Designing a nanobody against the phosphocarrier protein HPr

This site on HPr, a phosphocarrier protein from Bacillaceae, combines two kinds of chemistry. Neighbouring helices expose phenylalanine, leucine and valine side chains, bordered by serines, lysines and a histidine. A binder has to cover the nonpolar surface while making up for the hydrogen bonds to water that any buried polar group gives up. All structures and binding effects described here are computational predictions, with no experimental measurements behind them.

Target sequence: MESTEHFSIAQNFSSKKVFQLVSVANQFESNILIELNEKKLNAKSLLSVGMLHGLNGRICVHAEGTDSKTALHELKRICLD

Starting nanobody (VHH): EVQLVESGGGLVQPGGSLRLSCAASGFSFTGGDFIGWVRRAPGKGEELVAYIDLGSGETWYADSVKGRFTISADISKNTAYLQMNSLRVEDTAVYYCARGSDGGGGGGGGFYWGQGTLVTVSS

Backbone model:
Amino acid sequence: MESTEHFSIAQNFSSKKVFQLVSVANQFESNILIELNEKKLNAKSLLSVGMLHGLNGRICVHAEGTDSKTALHELKRICLD
Amino acid sequence: EVQLVESGGGLVQPGGSLRLSCAASGFSFTGGDFIGWVRRAPGKGEELVAYIDLGSGETWYADSVKGRFTISADISKNTAYLQMNSLRVEDTAVYYCARGSDGGGGGGGGFYWGQGTLVTVSS
């Protein structure tokens, strides 16, 4: 099962959001990719998601797995919070 | 120059314990910092093991380590720790300490990680 969402974030990614995204992504079975500025990052990798620190703009979140819809919903909520 | 230096890795038998340390050099940890431990094992991807919000004291643990690992920090010593108990073979990995901050302390903003310390759990 595969799900994709596009949305914009106006605020720069904080360190809190980086850690929250990775920790929440690790709760899901799905494989999750975050794309910003043509970079595709594994949402479960803190060292990868840390590259979003201080960035903003149009983001694409892509999930593949049985819980992909729930995973996208939760990750979007954190990004927009 | 800003560095995180991990230490405390080594060879240990299953069921054993180790304590990893992560020392900041060239900057100081503050209440605005988040400290995390990640691990990489051969043939596996990176796994976020635990993190701590130094401001609130809030912690998070991956399900794979809950009840066995404890993250902590001593800001006055500029050091974070990962206490690892009841170690299993699958805990074998290189462990990296990562720090994130949005600025506003002695260390400035940014996201850093160290060079890692190897933990081998084997009979």
């Amino acid at each position: 099962m595969e799900s994709t969402e596009h949305f914009s974030i106006a605020q720069n990614f904080s360190s809190k959001k980086v850690f929250q995204l990775v920790s929440v992504a690790n709760q899901f079975e799905s494989n999750i990719l975050i794309e910003l500025n043509e970079k595709k990052l594994n949402a479960k990798s803190l060292l990868s998601v840390g590259m979003l620190h201080g960035l903003n703009g149009r983001i694409c979140v892509h999930a593949e797995g049985t819980d992909s819809k729930t995973a996208l919903h939760e990750l979007k909520r954190i990004c927009l919070d | 120059e800003v560095q995180l230096v991990e230490s405390g890795g080594g060879l240990v038998q299953p069921g054993g314990s180790l304590r990893l340390s992560c020392a900041a050099s060239g900057f100081s940890f503050t209440g605005g910092d988040f400290i995390g431990w990640v691990r990489r094992a051969p043939g596996k991807g990176e796994e976020l093991v635990a993190y701590i919000d130094l401001g609130s004291g809030e912690t998070w643990y991956a399900d794979s380590v809950k009840g066995r690992f404890t993250i902590s920090a001593d800001i006055s010593k500029n050091t974070a720790y990962l206490q690892m108990n009841s170690l299993r073979v699958e805990d074998t990995a290189v462990y990296y300490c990562a720090r994130g901050s949005d600025g506003g302390g002695g260390g400035g903003g940014g996201f850093y990680w160290g060079q890692g310390t190897l933990v081998t759990v084997s009979s």

Numbering runs sequentially along each chain and follows no antibody scheme. In the starting model, binder Phe34 in CDR1 and Tyr51 in CDR2 rest on target Phe19, and binder Trp60 meets target Ser23. Framework residues Val38, Glu46, Leu48 and Trp113 gather around target Leu46 and Leu47, while CDR3 contributes Ser101, Asp102 and Phe111. Each mutant is made from the working design, the best so far, and compared with it.

The first mutant changes serine 101 to tyrosine in CDR3, where the serine's backbone hydrogen-bonds to target Ser15 and His53. It ranks higher and becomes the working design, so Tyr101 is carried forward. The tyrosine makes the same backbone bonds and no new contact of its own, leaving the gain unexplained.

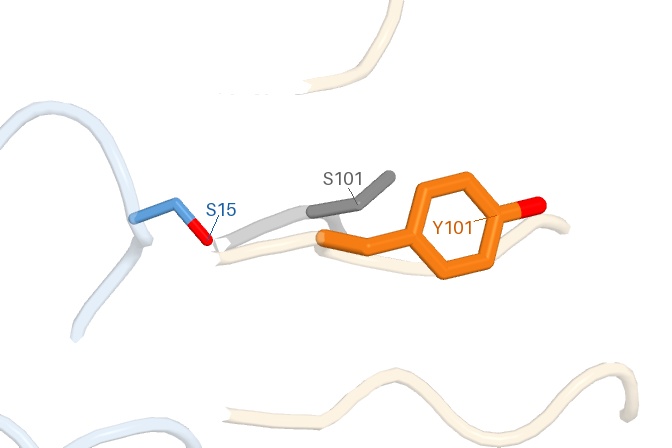
Serine 101 to tyrosine beside target Ser15, with the old side chain in gray, the new one in orange and the target in blue. In every panel, a dashed line is a polar contact in that particular model; only those that persist from model to model count as bonds in the text.

Aspartate 102 to asparagine alters a CDR3 residue that lies against target Ser14 and Ser15 and hydrogen-bonds to Ser15, its backbone and His53. Predicted affinity decreases sharply. Asn102 still touches Ser15 and bonds to its backbone but loses the other interactions, and binder Phe34 also leaves Ser15. Since the two side chains are similar in shape, the carboxylate's charge and ability to accept hydrogen bonds probably matter.

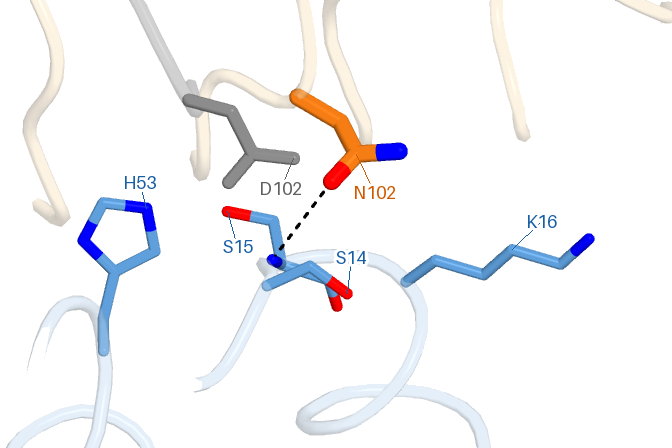
Aspartate 102 to asparagine, with target Ser14, Ser15, Lys16 and His53.

In the working design, Phe111 of CDR3 contacts target Phe19, Leu46, Leu47, Gly50 and His53. Changing phenylalanine 111 to tyrosine gives a mutant that ranks far lower. The ring loses target Leu47, and binder Leu48 separates from target Leu46. The added hydroxyl may be hard to accommodate on this largely nonpolar surface.

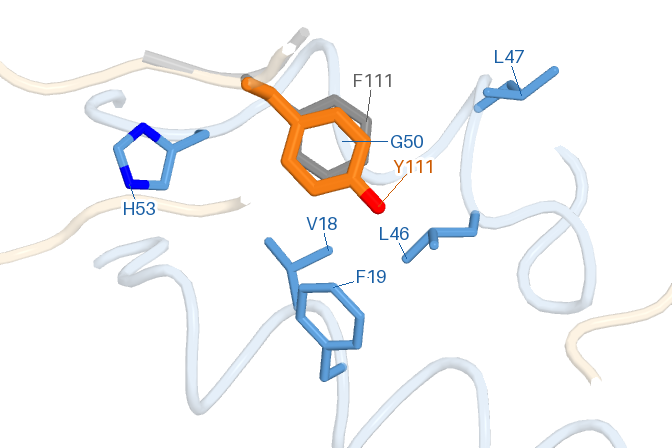
Phenylalanine 111 to tyrosine among target Val18, Phe19, Leu46, Leu47, Gly50 and His53.

Aspartate 102 to glycine removes the binder side chain that meets target Ser14, Ser15 and His53. The mutant is predicted to bind much worse. Gly102 has no stable contact with the target, and binder Leu48 loses target Leu46. The missing hydrogen bonds are the likely cause, perhaps compounded by a more flexible loop.

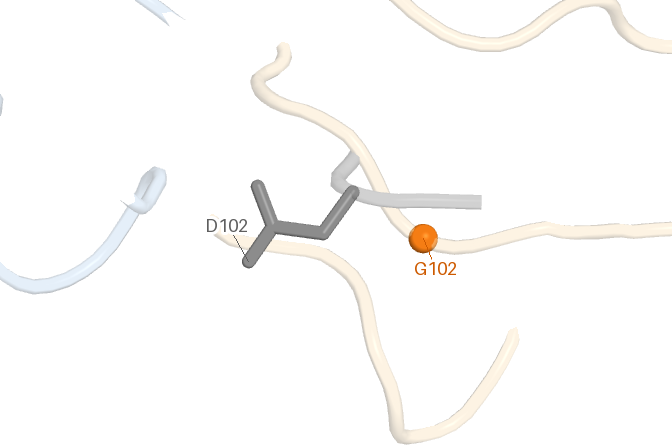
Aspartate 102 to glycine, with the old binder laid onto the new pose and no target residue near enough to draw.

Alanine 98 to leucine enlarges a residue at the base of CDR3 that only grazes target Phe19, Leu46 and Leu47. The result is inferior by the score. Leu98 settles against both target leucines and binder Phe111 gains target Val18, but Phe111 loses target Leu47 and binder Leu48 loses target Leu46. The new packing seems to come at its neighbours' expense.

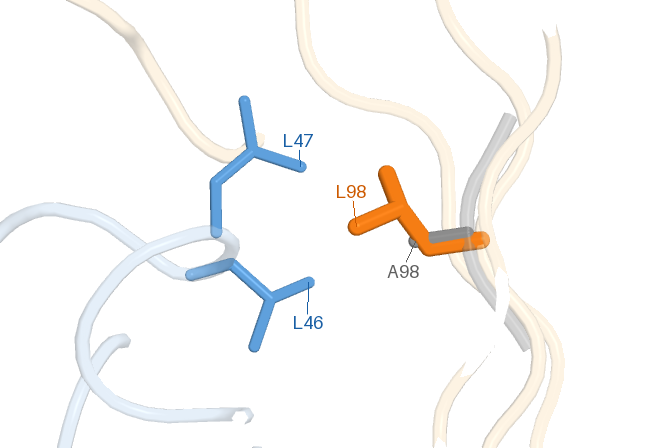
Alanine 98 to leucine, with target Leu46 and Leu47.

Glycine 110 to arginine puts a long, positive side chain at a CDR3 position in marginal contact with target His53. This replacement is predicted to be deleterious. Arg110 engages His53 no more than glycine does, while binder Phe111 trades target Leu47 for Val18. Glycine may allow a backbone shape that seats the adjacent ring.

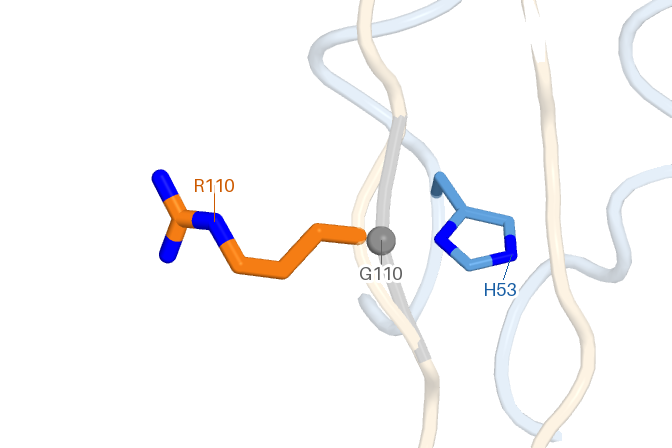
Glycine 110 to arginine near target His53.

Phenylalanine 111 to leucine exchanges the binder's ring on target Phe19, Leu46, Leu47, Gly50 and His53 for a branched aliphatic group. A large decrease in predicted affinity follows. Leu111 reaches only Phe19 and Gly50, and binder Leu48 loses target Leu46. Hydrophobicity alone appears insufficient without the ring's reach and shape.

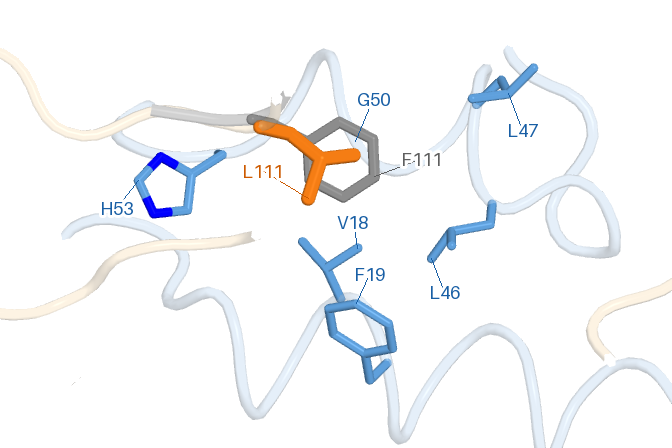
Phenylalanine 111 to leucine, with target Val18, Phe19, Leu46, Leu47, Gly50 and His53.

Glycine 109 to histidine changes another CDR3 residue that just brushes target His53. The replacement is predicted to be roughly neutral and is not kept. His109 remains at the fringe of the interface, which suggests that there is room for it but little for it to engage.

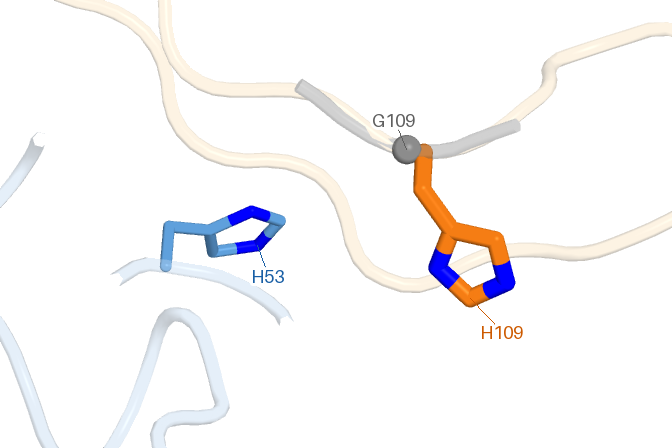
Glycine 109 to histidine near target His53.

In CDR1, phenylalanine 34 to threonine replaces a ring lying across target Ser15, Lys16 and Phe19. The mutant ranks lower. Thr34 retains only Phe19. Binder Asp53 gains a salt bridge to target Lys16, and binder Leu48 shifts from target Leu46 to Phe19. Binder Glu46 also stops packing against target Leu47, and binder Tyr101 loses its backbone bond to target Ser15. The salt bridge apparently cannot repay these losses.

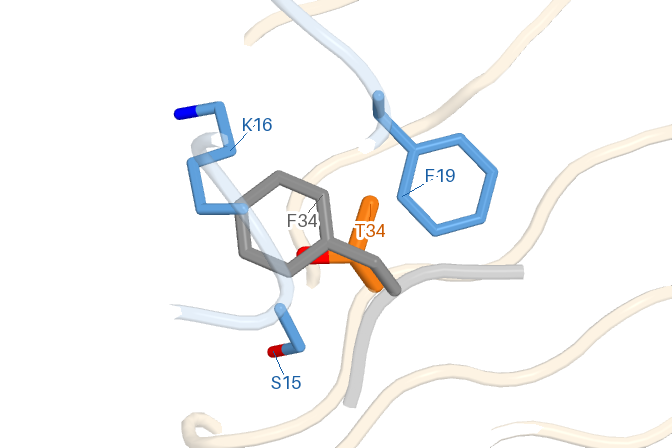
Phenylalanine 34 to threonine, with target Ser15, Lys16 and Phe19.

Aspartate 102 to glutamine puts a longer, neutral amide where the binder's carboxylate bonds to target Ser15 and His53. Predicted affinity decreases. Gln102 keeps contact with target Ser14 and a bond to the Ser15 backbone, but loses the remaining bonds. Its reach may explain why it costs less than asparagine, though neither amide reproduces the aspartate's network.

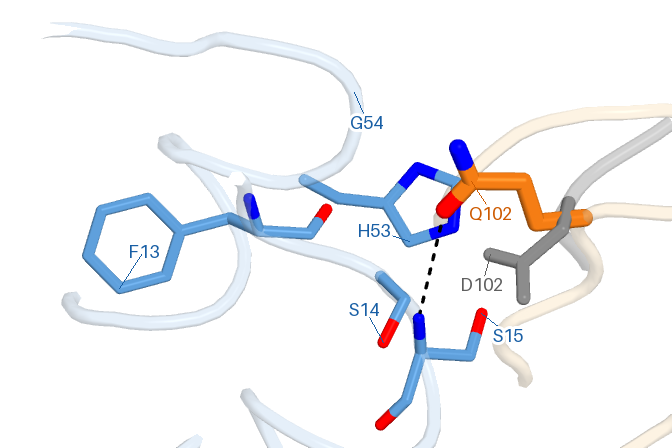
Aspartate 102 to glutamine, with target Phe13, Ser14, Ser15, His53 and Gly54.

Alanine 98 to aspartate introduces a charge where the binder lightly touches target Phe19, Leu46 and Leu47. This mutant is far inferior by the score. Its placement on the target is too uncertain for contacts to be read. One plausible cause is the cost of stripping water from a carboxylate beside nonpolar residues.

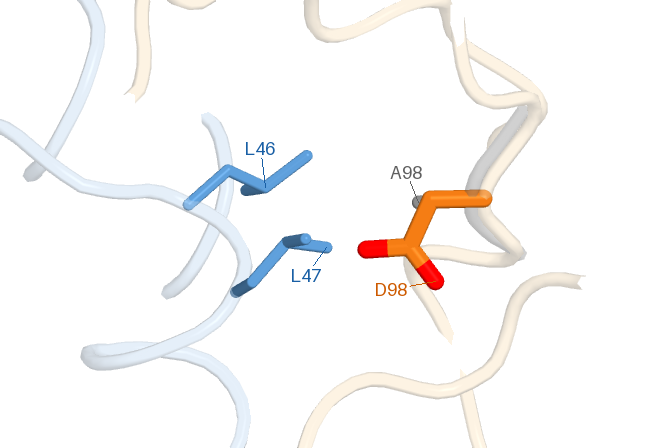
Alanine 98 to aspartate, with the mutant laid onto the earlier design's pose beside target Leu46 and Leu47.

Isoleucine 35 to tyrosine adds an aromatic ring at a CDR1 position that scarcely reaches target Phe19. The mutant is predicted to bind worse. Tyr35 is just as peripheral, while binder Leu48 loses target Leu46 and binder Phe111 moves from target Leu47 to Val18. The effect is probably indirect, through packing within the nanobody.

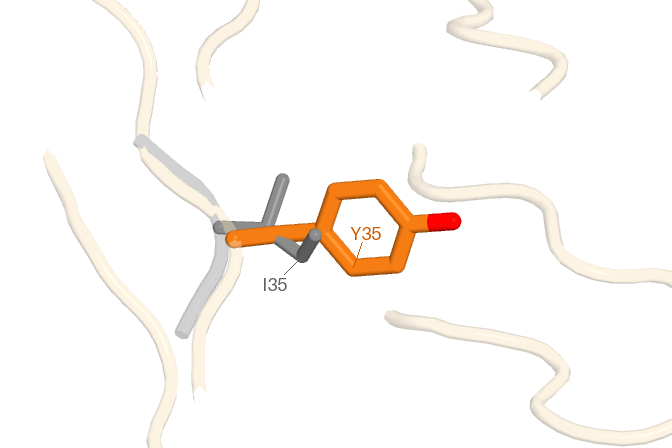
Isoleucine 35 to tyrosine, with no target residue close enough to be drawn.

Gly100 in CDR3 makes only glancing contact with target Ser15 and Phe19. Changing glycine 100 to glutamine is predicted to be strongly deleterious. Gln100 presses against both residues and target His53, to which it also hydrogen-bonds. However, binder Tyr101 loses its backbone bond to Ser15, and binder Phe111 loses Phe19 and His53. The long side chain likely crowds its neighbours out of position.

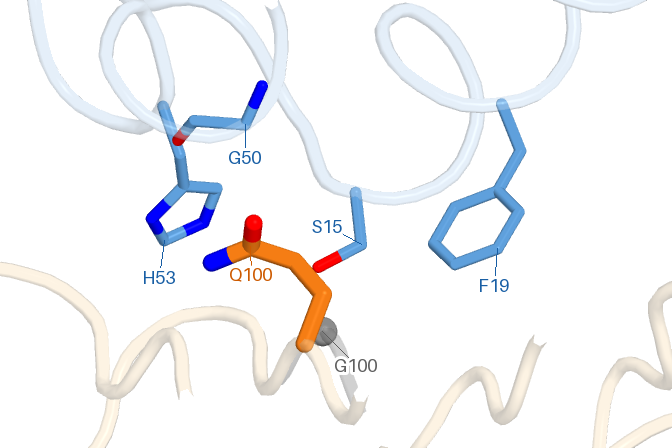
Glycine 100 to glutamine, with target Ser15, Phe19, Gly50 and His53.

Aspartate 102 to leucine offers target Ser14, Ser15 and His53 a similarly branched but nonpolar binder side chain in place of the carboxylate. The mutant ranks much lower. No reliable model of the complex emerges, but the result fits a need for hydrogen bonds that a leucine side chain cannot make.

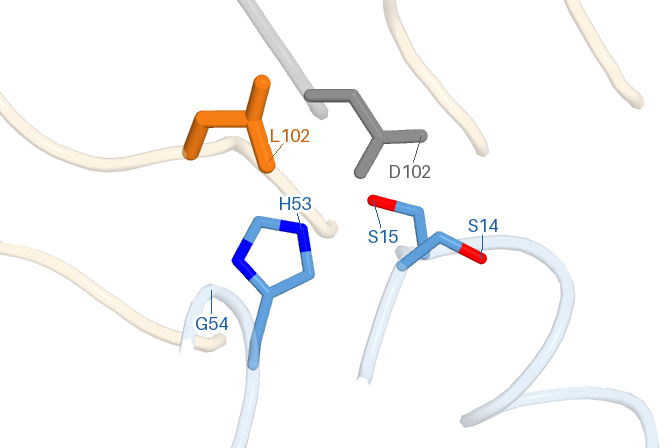
Aspartate 102 to leucine, with target Ser14, Ser15, His53 and Gly54.

Phenylalanine 111 to methionine places a flexible chain where the binder's ring spans target Phe19, Leu46, Leu47, Gly50 and His53. Binding is predicted to be worse. Met111 keeps these partners except Leu47 and adds target Val18, while binder Phe34 loses target Ser15 and binder Leu48 loses target Leu46. Methionine covers more of the patch than leucine does, which may account for its smaller penalty.

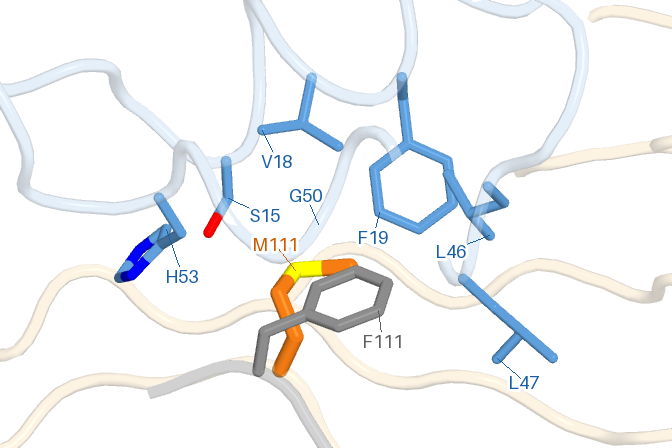
Phenylalanine 111 to methionine, with target Ser15, Val18, Phe19, Leu46, Leu47, Gly50 and His53.

Aspartate 102 to serine substitutes a small hydroxyl group for the binder carboxylate that bonds to target Ser15 and His53. Predicted affinity decreases steeply. Ser102 makes none of those bonds and only skims Ser15. Being polar is apparently not enough without the aspartate's length and charge.

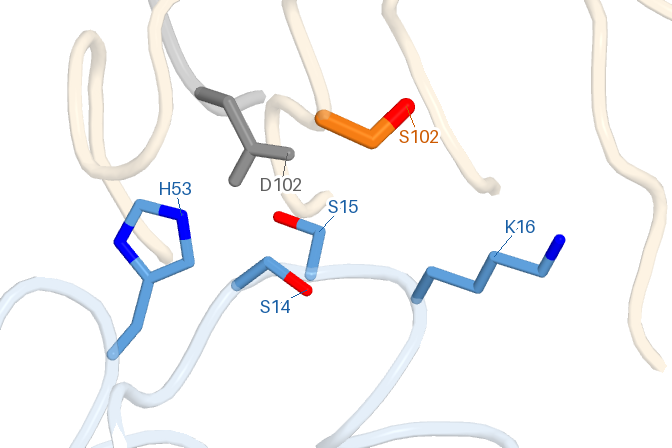
Aspartate 102 to serine, with target Ser14, Ser15, Lys16 and His53.

Glycine 100 to alanine adds a methyl group where the binder grazes target Ser15 and Phe19. The mutant is superior by the score and becomes the working design, carrying both Ala100 and Tyr101. Ala100 nestles against both target residues, and the backbone of binder Asp102 gains a hydrogen bond to Ser15, although binder Phe111 gives up Phe19. A methyl group probably fills a gap that is too small for glutamine.

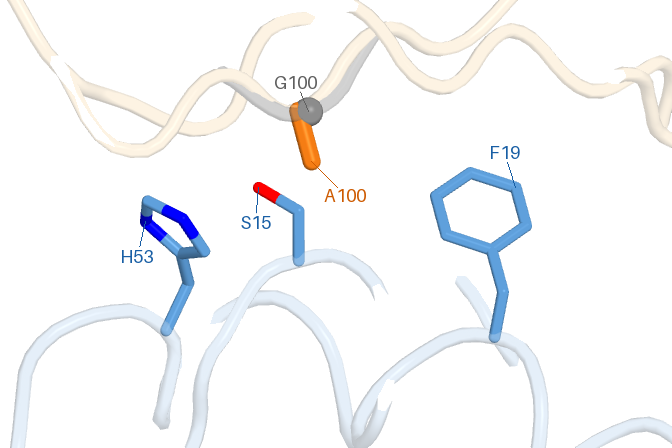
Glycine 100 to alanine, with target Ser15, Phe19 and His53.

With Ala100 present, phenylalanine 111 to tyrosine alters a binder ring that now contacts target Leu46, Leu47, Gly50 and His53. The mutant is predicted to bind far worse. Tyr111 hydrogen-bonds to the Leu46 backbone but packs only against Gly50. The backbone of binder Ala100 gains a bond to target Ser15, yet binder Val38, Leu48 and Tyr51 lose target Leu47, Leu46 and Ser23, respectively. In both backgrounds, accommodating the hydroxyl seems to disturb nonpolar packing.

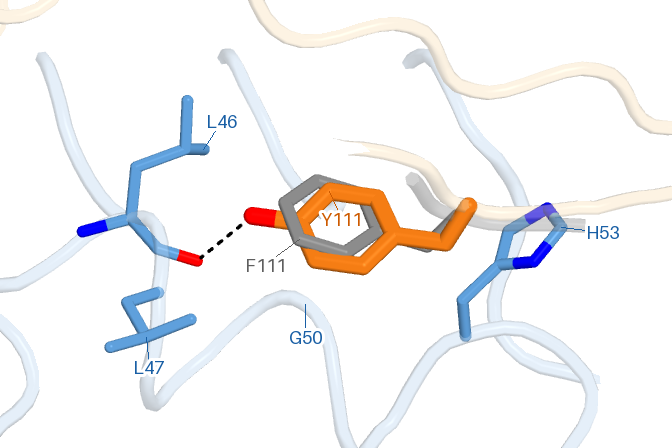
Phenylalanine 111 to tyrosine in the Ala100 design, with target Leu46, Leu47, Gly50 and His53.

The best design overall combines serine 101 to tyrosine with glycine 100 to alanine. It ranks higher than the starting nanobody, and its interface is predicted with confidence.

Final sequence: EVQLVESGGGLVQPGGSLRLSCAASGFSFTGGDFIGWVRRAPGKGEELVAYIDLGSGETWYADSVKGRFTISADISKNTAYLQMNSLRVEDTAVYYCARAYDGGGGGGGGFYWGQGTLVTVSS

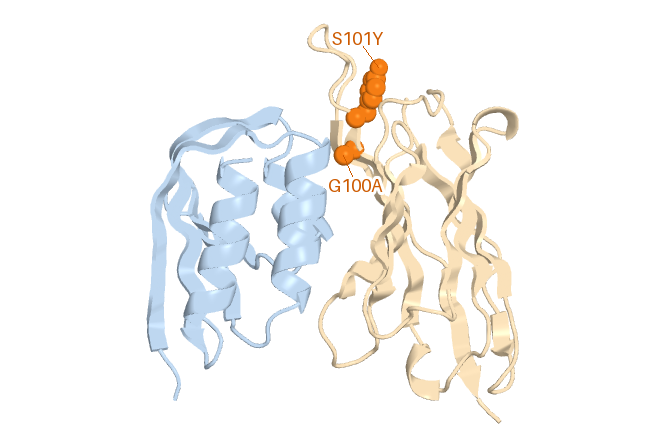
The whole final complex, with the target in pale blue, the binder in pale orange and the side chains of Ala100 and Tyr101 as orange spheres.

The predictions favor a binder that pairs a precise polar anchor with undisturbed nonpolar packing. The anchor is aspartate at binder position 102, bonded to target Ser15 and His53, and every alternative tried there ranks lower. Phenylalanine is preferred at 111, over target Leu46, Leu47 and Gly50, and at 34, over target Ser15, Lys16 and Phe19. Alanine suits binder positions 98 and 100, and tyrosine is favored over serine at 101 for reasons the contacts do not show. Binder Val38, Glu46, Leu48, Tyr51, Trp60 and Trp113 complete the modelled interface, with Glu46 bonding to target Ser45 and the backbone of Leu46 and Leu47, but their preferences are untested.

The predictions argue against a hydroxyl on the binder's ring at 111, bulk or negative charge at 98, a long side chain at 100, tyrosine at 35 and arginine at 110. Several lower-ranking mutants gain a contact while loosening the packing around target Leu46 and Leu47, so any new interaction is best weighed against what it displaces.